# Nanobody substitutions against an Actinocorallia 5-hydroxyisourate hydrolase

Target, 5-hydroxyisourate hydrolase from Actinocorallia (possibly one domain of it): MSITIKVVDTVQGRPARDIPARLDAYDGTTWGPVGEDVTDAAGRIAFDAPGDGPFRARLGVGQYFRSAFPEVQVIFDPAAGRSLHVHIAPHAYSAAVVAE

Starting nanobody (VHH): QVQLVESGGGSVQAGGSLRLSCVASGDTSSIFNMGWFRQAPGKEREGVAALNTRTGYTYYADSVKGRFTVSLDNAKNTVYLQMNSLKPEDTALYYCAASSRILFYGEFFTGYDYWGQGTQVTVSA

Predicted complex (target, then binder):
């Protein structure tokens, strides 16, 4: 299935470009790698992920700006939506799963 | 394949500076992280500095933070290590390394696929 991640820099009000991201899929026992990339100019990444989840998105927010969060991890169920929207600031973040 | 060649090593008195260079050649488009490591006689090799080649993000070992700066010249496929305020404990063989993976927190000094032959740095008291 296609999983999309979008990252927004809420301090600047802009897409967060060049965020390192890694997606993992749970197989019932352990997390296996799906893929890794950096966000594009629109703050987006897409992955072609196997199975029905859950998935774990790992975002290298501390590599984008100085942050209280060196990394943000979000475990989500793709049945609720296949687009993960993450809003980031140096001391806060939010994550929402969005239906297509 | 990626080949890495270090240069710029030498002898310097404590408090001095040196600049190391590492030229990457071959299939460099597949490299997402580069790093500097060092090994003193009788000690294990340790990470010094790391750089994400896509984003320019840098990470440093605590022992060199504030004294060493890693940088990248994309046009020359060259990574530099600027070493200031050198101490005798910085004496080591310095290696350049590269990774075909994007490295995350806790991984900046692991998972390197390619290694140079090293360049010696000697800091006298």

The site covers target strand residues D18, P20, A21, R22, E36, D37, V38, R58 and L59, helical residues G62 and Q63, and loop residues G60 and E71. The starting nanobody meets it mostly through CDR3, with some contact from CDR2. Numbering is sequential along each chain and follows no antibody scheme.

All structures and effects on binding described here are computed, and none has been measured. Each mutant is made from, and compared with, the running best, which at first is the starting nanobody.

## I102H

In the binder's CDR3, I102 packs against target P20, E36 and D37, and makes backbone hydrogen bonds to R22 and E36. Histidine is expected to make little difference, and the running best stands.

H102 keeps target P20 and the R22 bond, but exchanges E36 and D37 for V38, which binder R54 now touches too. The gains and losses may roughly cancel.

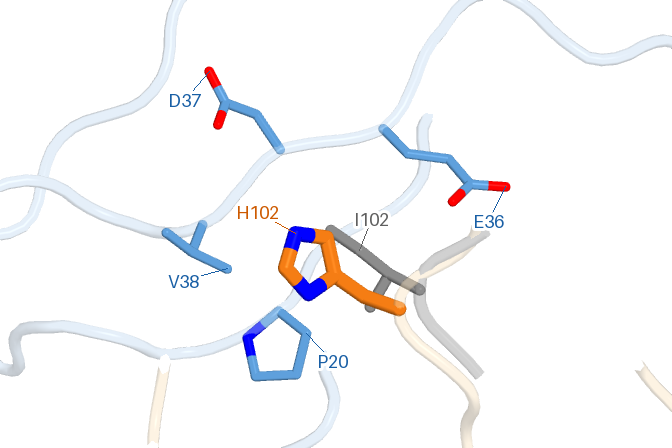
I102H beside target P20, E36, D37 and V38, with the old side chain in gray, the new one in orange and target residues in blue. Dashes in these pictures mark polar contacts in a single prediction; only those that persist from model to model count as bonds in the text.

## Y57E + F108Y

Binder Y57 in CDR2 and F108 in CDR3 both rest against target Q63. Changing them together is expected to hurt badly, so neither substitution is kept.

The mutant has no reliable pose. Glutamate replaces a ring with a charge, and tyrosine adds a hydroxyl that needs room and a partner. Either could be responsible.

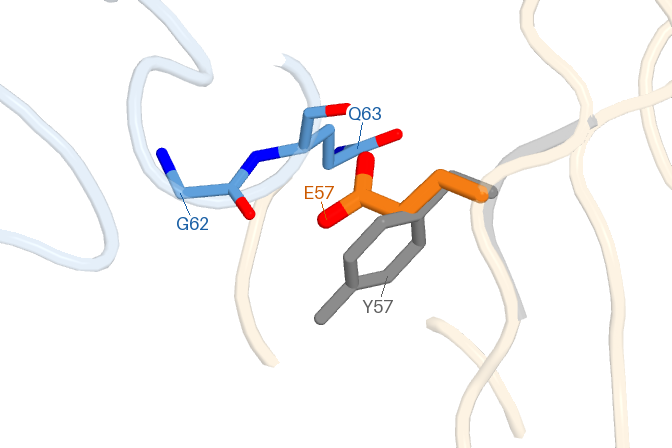
Y57E near target G62 and Q63, with the mutant laid onto the earlier design's pose.

## E107K

E107 in the binder's CDR3 forms salt bridges with target R22 and R58. Reversing its charge is expected to hurt greatly, and glutamate stays.

No dependable binding geometry emerges. Lysine would remove the salt bridges and bring a positive charge up to the arginines, a plausible reason for the loss.

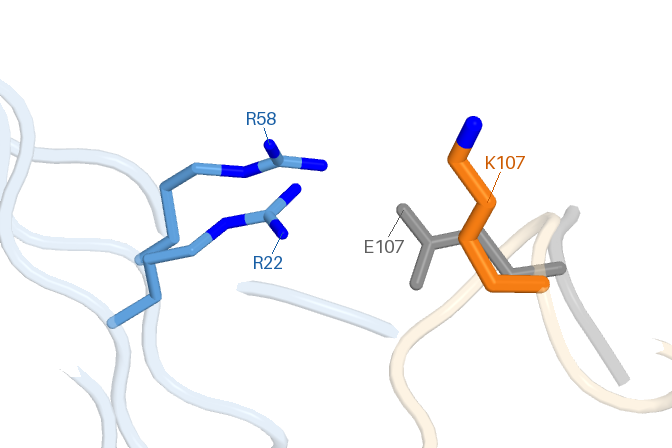
E107K with target R22 and R58.

## F104Y + Y105F

Binder F104, in CDR3, lies across target P20, A21, R22, R58, L59 and G60, while its neighbor Y105 touches target P70. The pair is expected to hurt severely and is dropped.

The mutant cannot be placed with confidence. A hydroxyl is added to one ring and removed from the other. Position 104 is the likelier culprit given its extensive packing, but this mutant cannot separate the two.

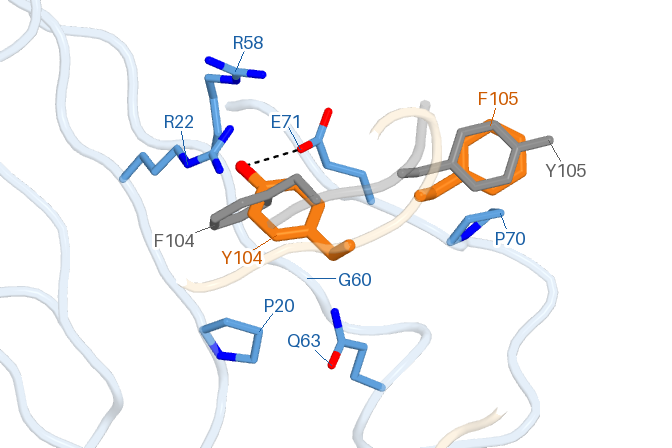
F104Y + Y105F among target P20, R22, R58, G60, Q63, P70 and E71.

## E107M

Methionine replaces the binder glutamate that pairs with target R22 and R58. This is expected to hurt a great deal, and the running best is unchanged.

Again the pose is uncertain. Methionine is neutral, so repulsion cannot account for both results at position 107. Loss of the negative charge is the simpler inference.

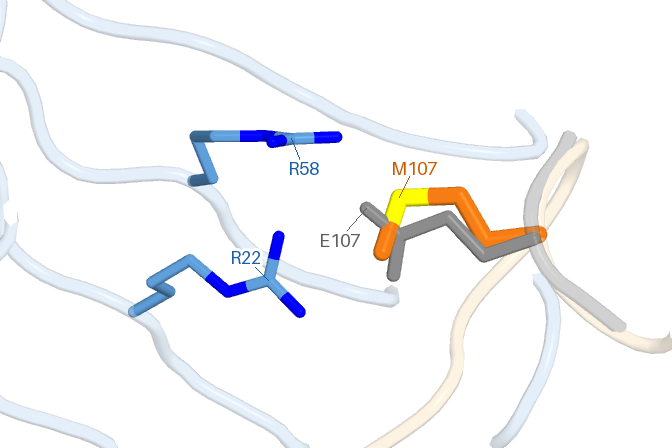
E107M near target R22 and R58, with the mutant laid onto the earlier design's pose.

## Y105Q

Binder Y105 packs against P70 in a target loop. With glutamine, predicted binding is about the same, and the substitution is not adopted.

Q105 still reaches target P70, while binder R54 gains packing against target V38 and binder R101 against target E36. An aromatic ring appears unnecessary here.

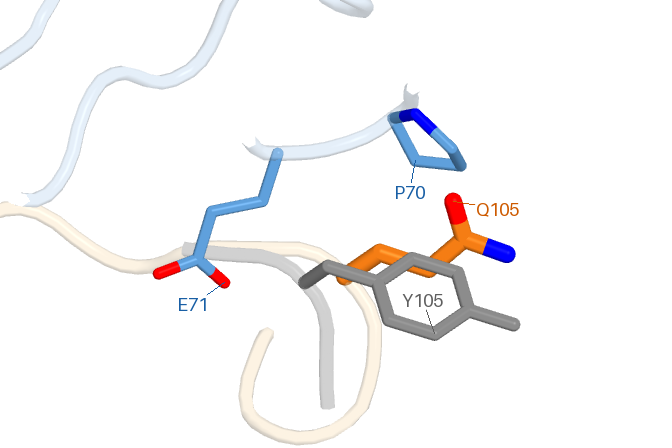
Y105Q beside target P70 and E71.

## F108G

This mutant removes the binder side chain at 108, whose ring lies against target Q63. It is expected to hurt heavily, so phenylalanine remains.

There is no trustworthy pose to inspect. Glycine gives up the packing and allows the backbone more freedom, either of which could unsettle CDR3.

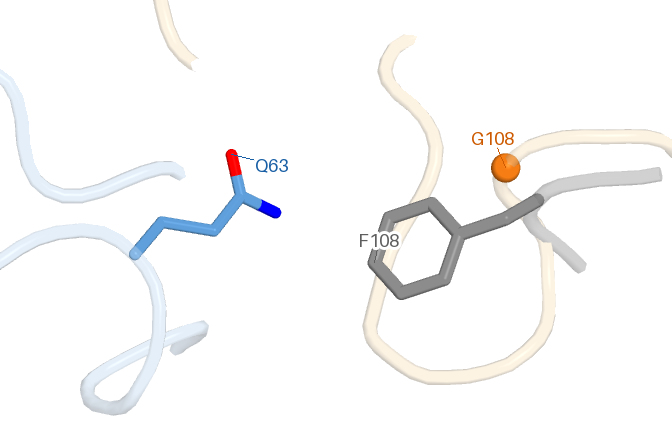
F108G with target Q63.

## Y105V

Valine takes the place of the binder tyrosine that touches target P70. The change is expected to be roughly neutral, and the running best stands.

V105 only grazes target P70. Binder R54 and R101 gain packing against target V38 and E36, respectively, and binder F108 loses contact with target Q63. Position 105 seems to contribute little. The result also suggests that F108 matters for more than touching Q63, perhaps by supporting the loop.

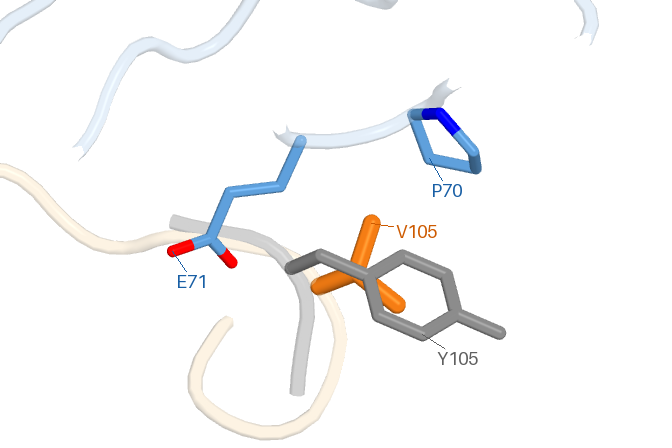
Y105V beside target P70 and E71.

## L103H

Binder L103, in CDR3, makes a backbone hydrogen bond to target Q63. Histidine is expected neither to help nor to hurt appreciably, and leucine is retained.

H103 makes the same bond. A contact through the backbone can plausibly survive a new side chain, provided that the side chain fits.

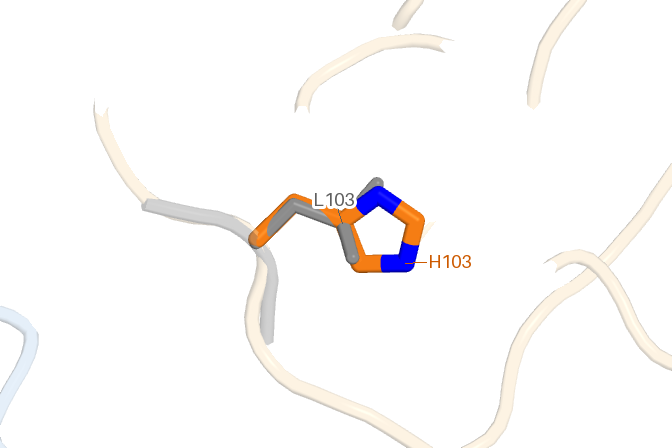
L103H, with no target residue close enough to be drawn.

## N52Q + Y57I

In the binder's CDR2, N52 just brushes target P20 and Q63, and Y57 packs against Q63. The double mutant is expected to hurt considerably and is set aside.

Its placement is unreliable. Glutamine lengthens one side chain, while isoleucine replaces a flat ring with a branched group. Both mutants lacking a ring at 57 fare poorly, but each carries a second substitution.

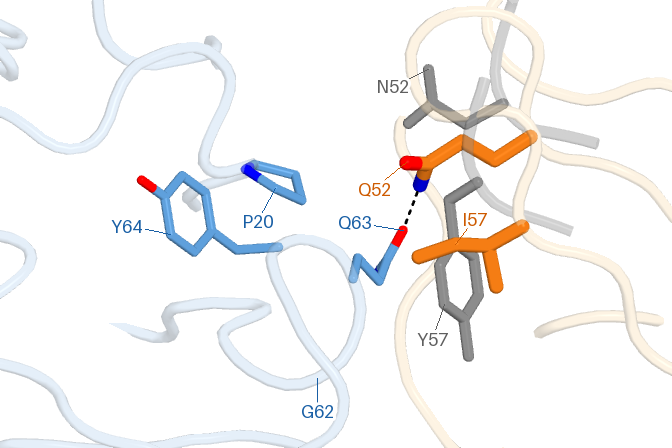
N52Q + Y57I near target P20, G62, Q63 and Y64.

## L103F + F108V

Both binder positions meet target Q63, L103 by a backbone hydrogen bond and F108 by packing. Together these substitutions are expected to hurt sharply, and neither is kept.

No clear pose is found. Shrinking residue 108 would fit the glycine result, although added bulk at 103 could also contribute.

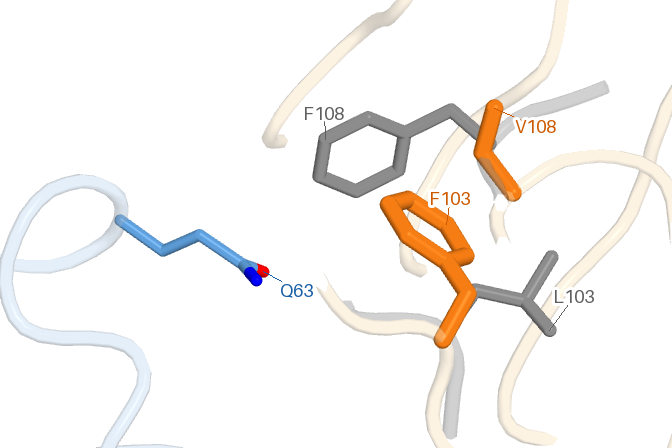
L103F + F108V with target Q63.

## I102F + Y112M

Binder I102 sits against target P20, E36 and D37 and has backbone bonds to R22 and E36. Y112, later in CDR3, has no consistent target contact. The pair is expected to hurt, though less than the earlier losses, and is dropped.

The pose is too uncertain to give new contacts. Phenylalanine may fit less well than the smaller histidine at 102, or Y112 may help shape the loop.

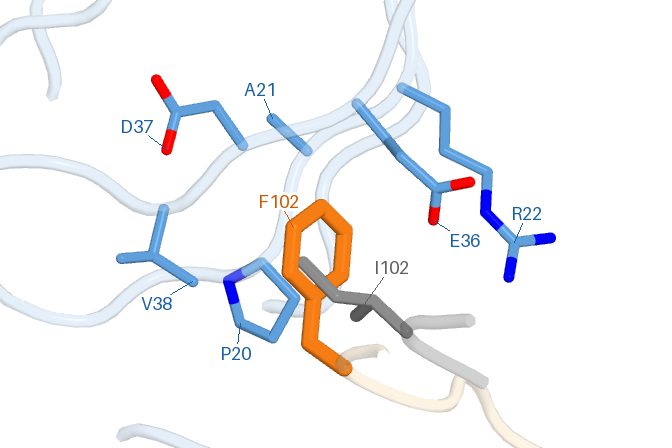
I102F among target P20, A21, R22, E36, D37 and V38.

## N33V + Y57F

N33 in the binder's CDR1 has no consistent target contact, and Y57 in CDR2 packs against target Q63. This combination is expected to help, and it becomes the running best.

V33 also stays clear of the target, while F57 packs against both G62 and Q63. Binder N52 gains a hydrogen bond to target Q63, and binder T55 packs against Q63 and bonds to its backbone. Losing the hydroxyl may let CDR2 settle closer to the helix, but valine could act indirectly, so the credit belongs to the pair.

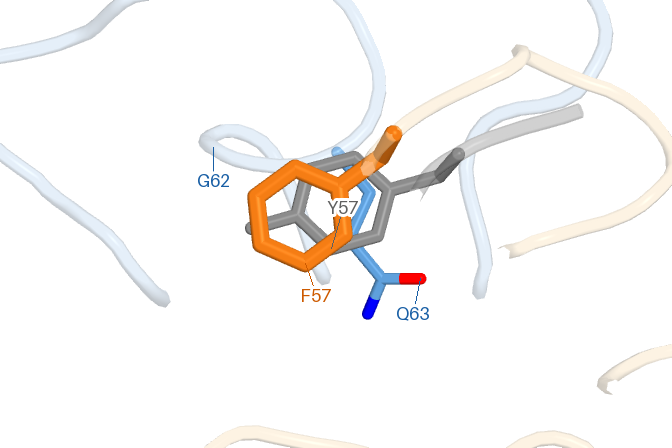
Y57F beside target G62 and Q63.

## R101L + F108L

Binder R101, in CDR3, forms a salt bridge with target E36 while sitting near the like charge of target R22. Binder F108 packs against target Q63. Leucine at both positions is expected to hurt badly, so the running best remains N33V + Y57F.

The mutant lacks a convincing pose. Any relief of repulsion from R22 is apparently outweighed by losing the salt bridge, the ring at 108, or both.

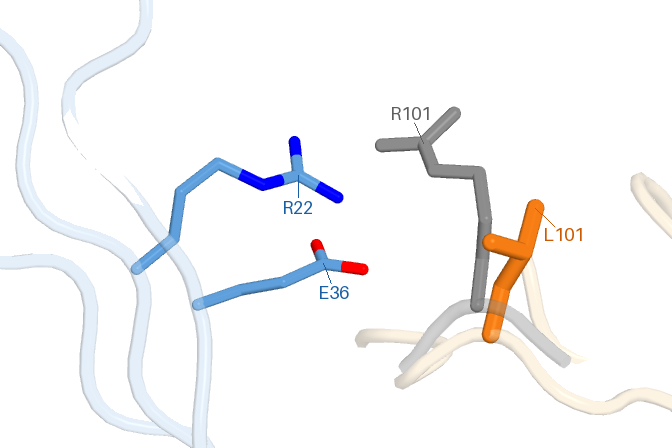
R101L with target R22 and E36.

## L103W

Tryptophan replaces the binder leucine that makes a backbone hydrogen bond to target Q63. The substitution is expected to hurt greatly and is not carried forward.

W103 keeps the bond and even packs against Q63. However, binder I102 loses its backbone bond to target R22, and binder F104 loses target L59 and G60. Tryptophan may displace the loop in a way that the smaller histidine does not.

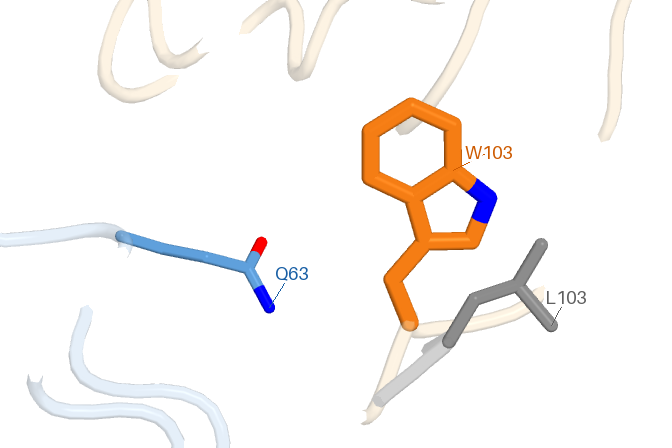
L103W beside target Q63.

## F108N

The binder ring that rests on target Q63 becomes a small polar amide. This is expected to hurt severely, and F108 stays.

No reliable pose results. Asparagine could in principle hydrogen bond with glutamine, but this result and the glycine result both suggest a need for the large nonpolar side chain.

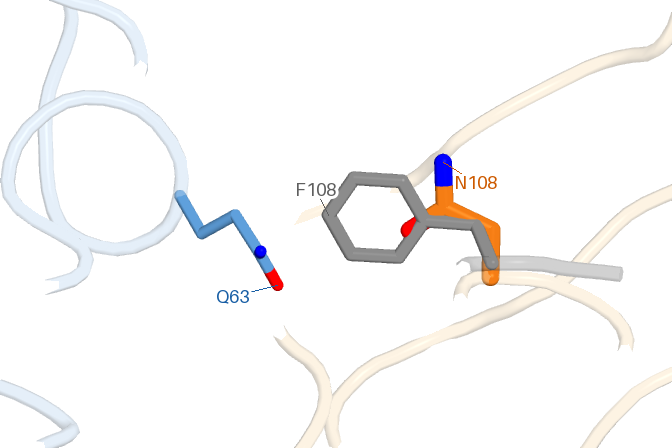
F108N with target Q63.

## F104Y

In the running best, binder F104 packs against target P20, A21, R22, R58, L59, G60 and E71. Adding a hydroxyl to it is expected to hurt heavily, so the mutant is discarded.

Its pose is uncertain. The hydroxyl may lack room or a bonding partner in this closely packed spot. That could also account for the F104Y + Y105F result, especially as position 105 tolerates other changes.

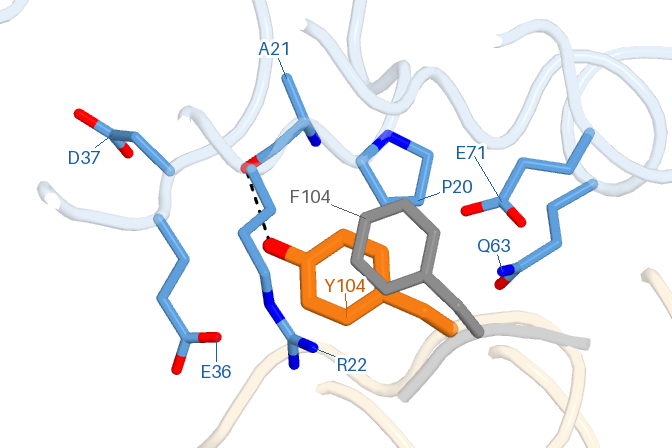
F104Y among target P20, A21, R22, E36, D37, Q63 and E71.

## I102P

Binder I102 now packs against target P20, E36, D37 and V38, with backbone bonds to R22 and E36. Proline is expected to help, and it joins N33V + Y57F in the running best.

P102 keeps target P20, E36 and D37 but loses V38 and the backbone bonds, and binder F104 loses target L59 and G60. These contacts do not explain the gain, though proline may hold CDR3 in a suitable shape. Similar losses accompany L103W, so they are probably not the whole reason for that result.

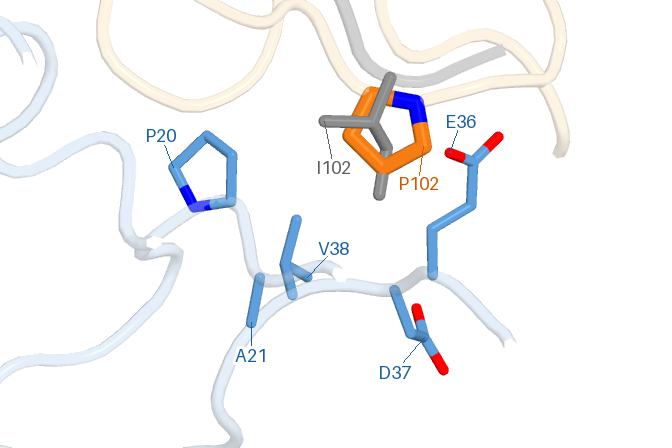
I102P beside target P20, A21, E36, D37 and V38.

## G111D

G111 in the binder's CDR3 has no consistent target contact. Aspartate here is expected to help, and the mutant becomes the running best.

D111 makes no consistent contact either, but binder F104 regains target L59 and G60. The effect is presumably indirect, perhaps because replacing glycine restricts the loop. No direct interaction explains it.

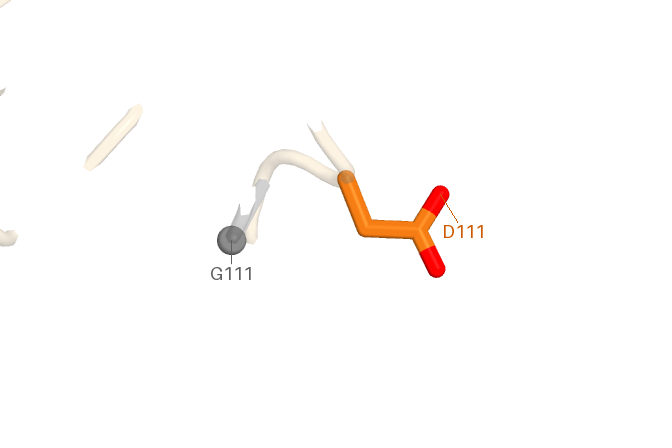
G111D, with no target residue close enough to be drawn.

## The final design

The overall best carries N33V + Y57F + I102P + G111D. It is predicted to bind far better than the starting nanobody, with moderate confidence in the modelled interface.

Final sequence: QVQLVESGGGSVQAGGSLRLSCVASGDTSSIFVMGWFRQAPGKEREGVAALNTRTGFTYYADSVKGRFTVSLDNAKNTVYLQMNSLKPEDTALYYCAASSRPLFYGEFFTDYDYWGQGTQVTVSA

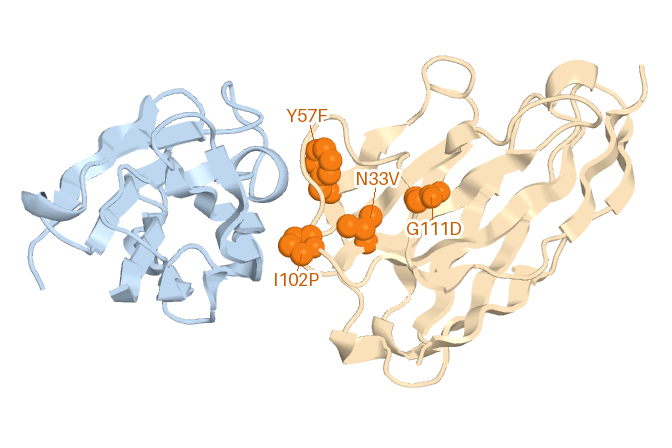
The whole final complex, with the target in pale blue, the binder in pale orange and side chains that differ from the start as orange spheres.

## What this target wants from a binder

The predictions favor an unmodified phenylalanine at binder position 104, packed against target P20, A21, R22, R58, L59, G60 and E71. They also favor a negative charge at binder 107, which pairs with target R22 in the final model and with R58 as well at the start. Binder R101 pairs with target E36, although its contribution is not tested alone.

Target Q63 is the other focus. Binder N52, T55 and the backbone at 103 hydrogen bond with it, while F57 and F108 pack against it. Phenylalanine is favored at 108, and at 57 in combination with V33. Proline at binder 102 and aspartate at 111 are expected to help, possibly through loop shape, while 105 accepts polar or smaller residues.

The predictions argue against a hydroxyl on the ring at binder 104, a neutral or positive residue at 107, a small residue at 108, and tryptophan at 103.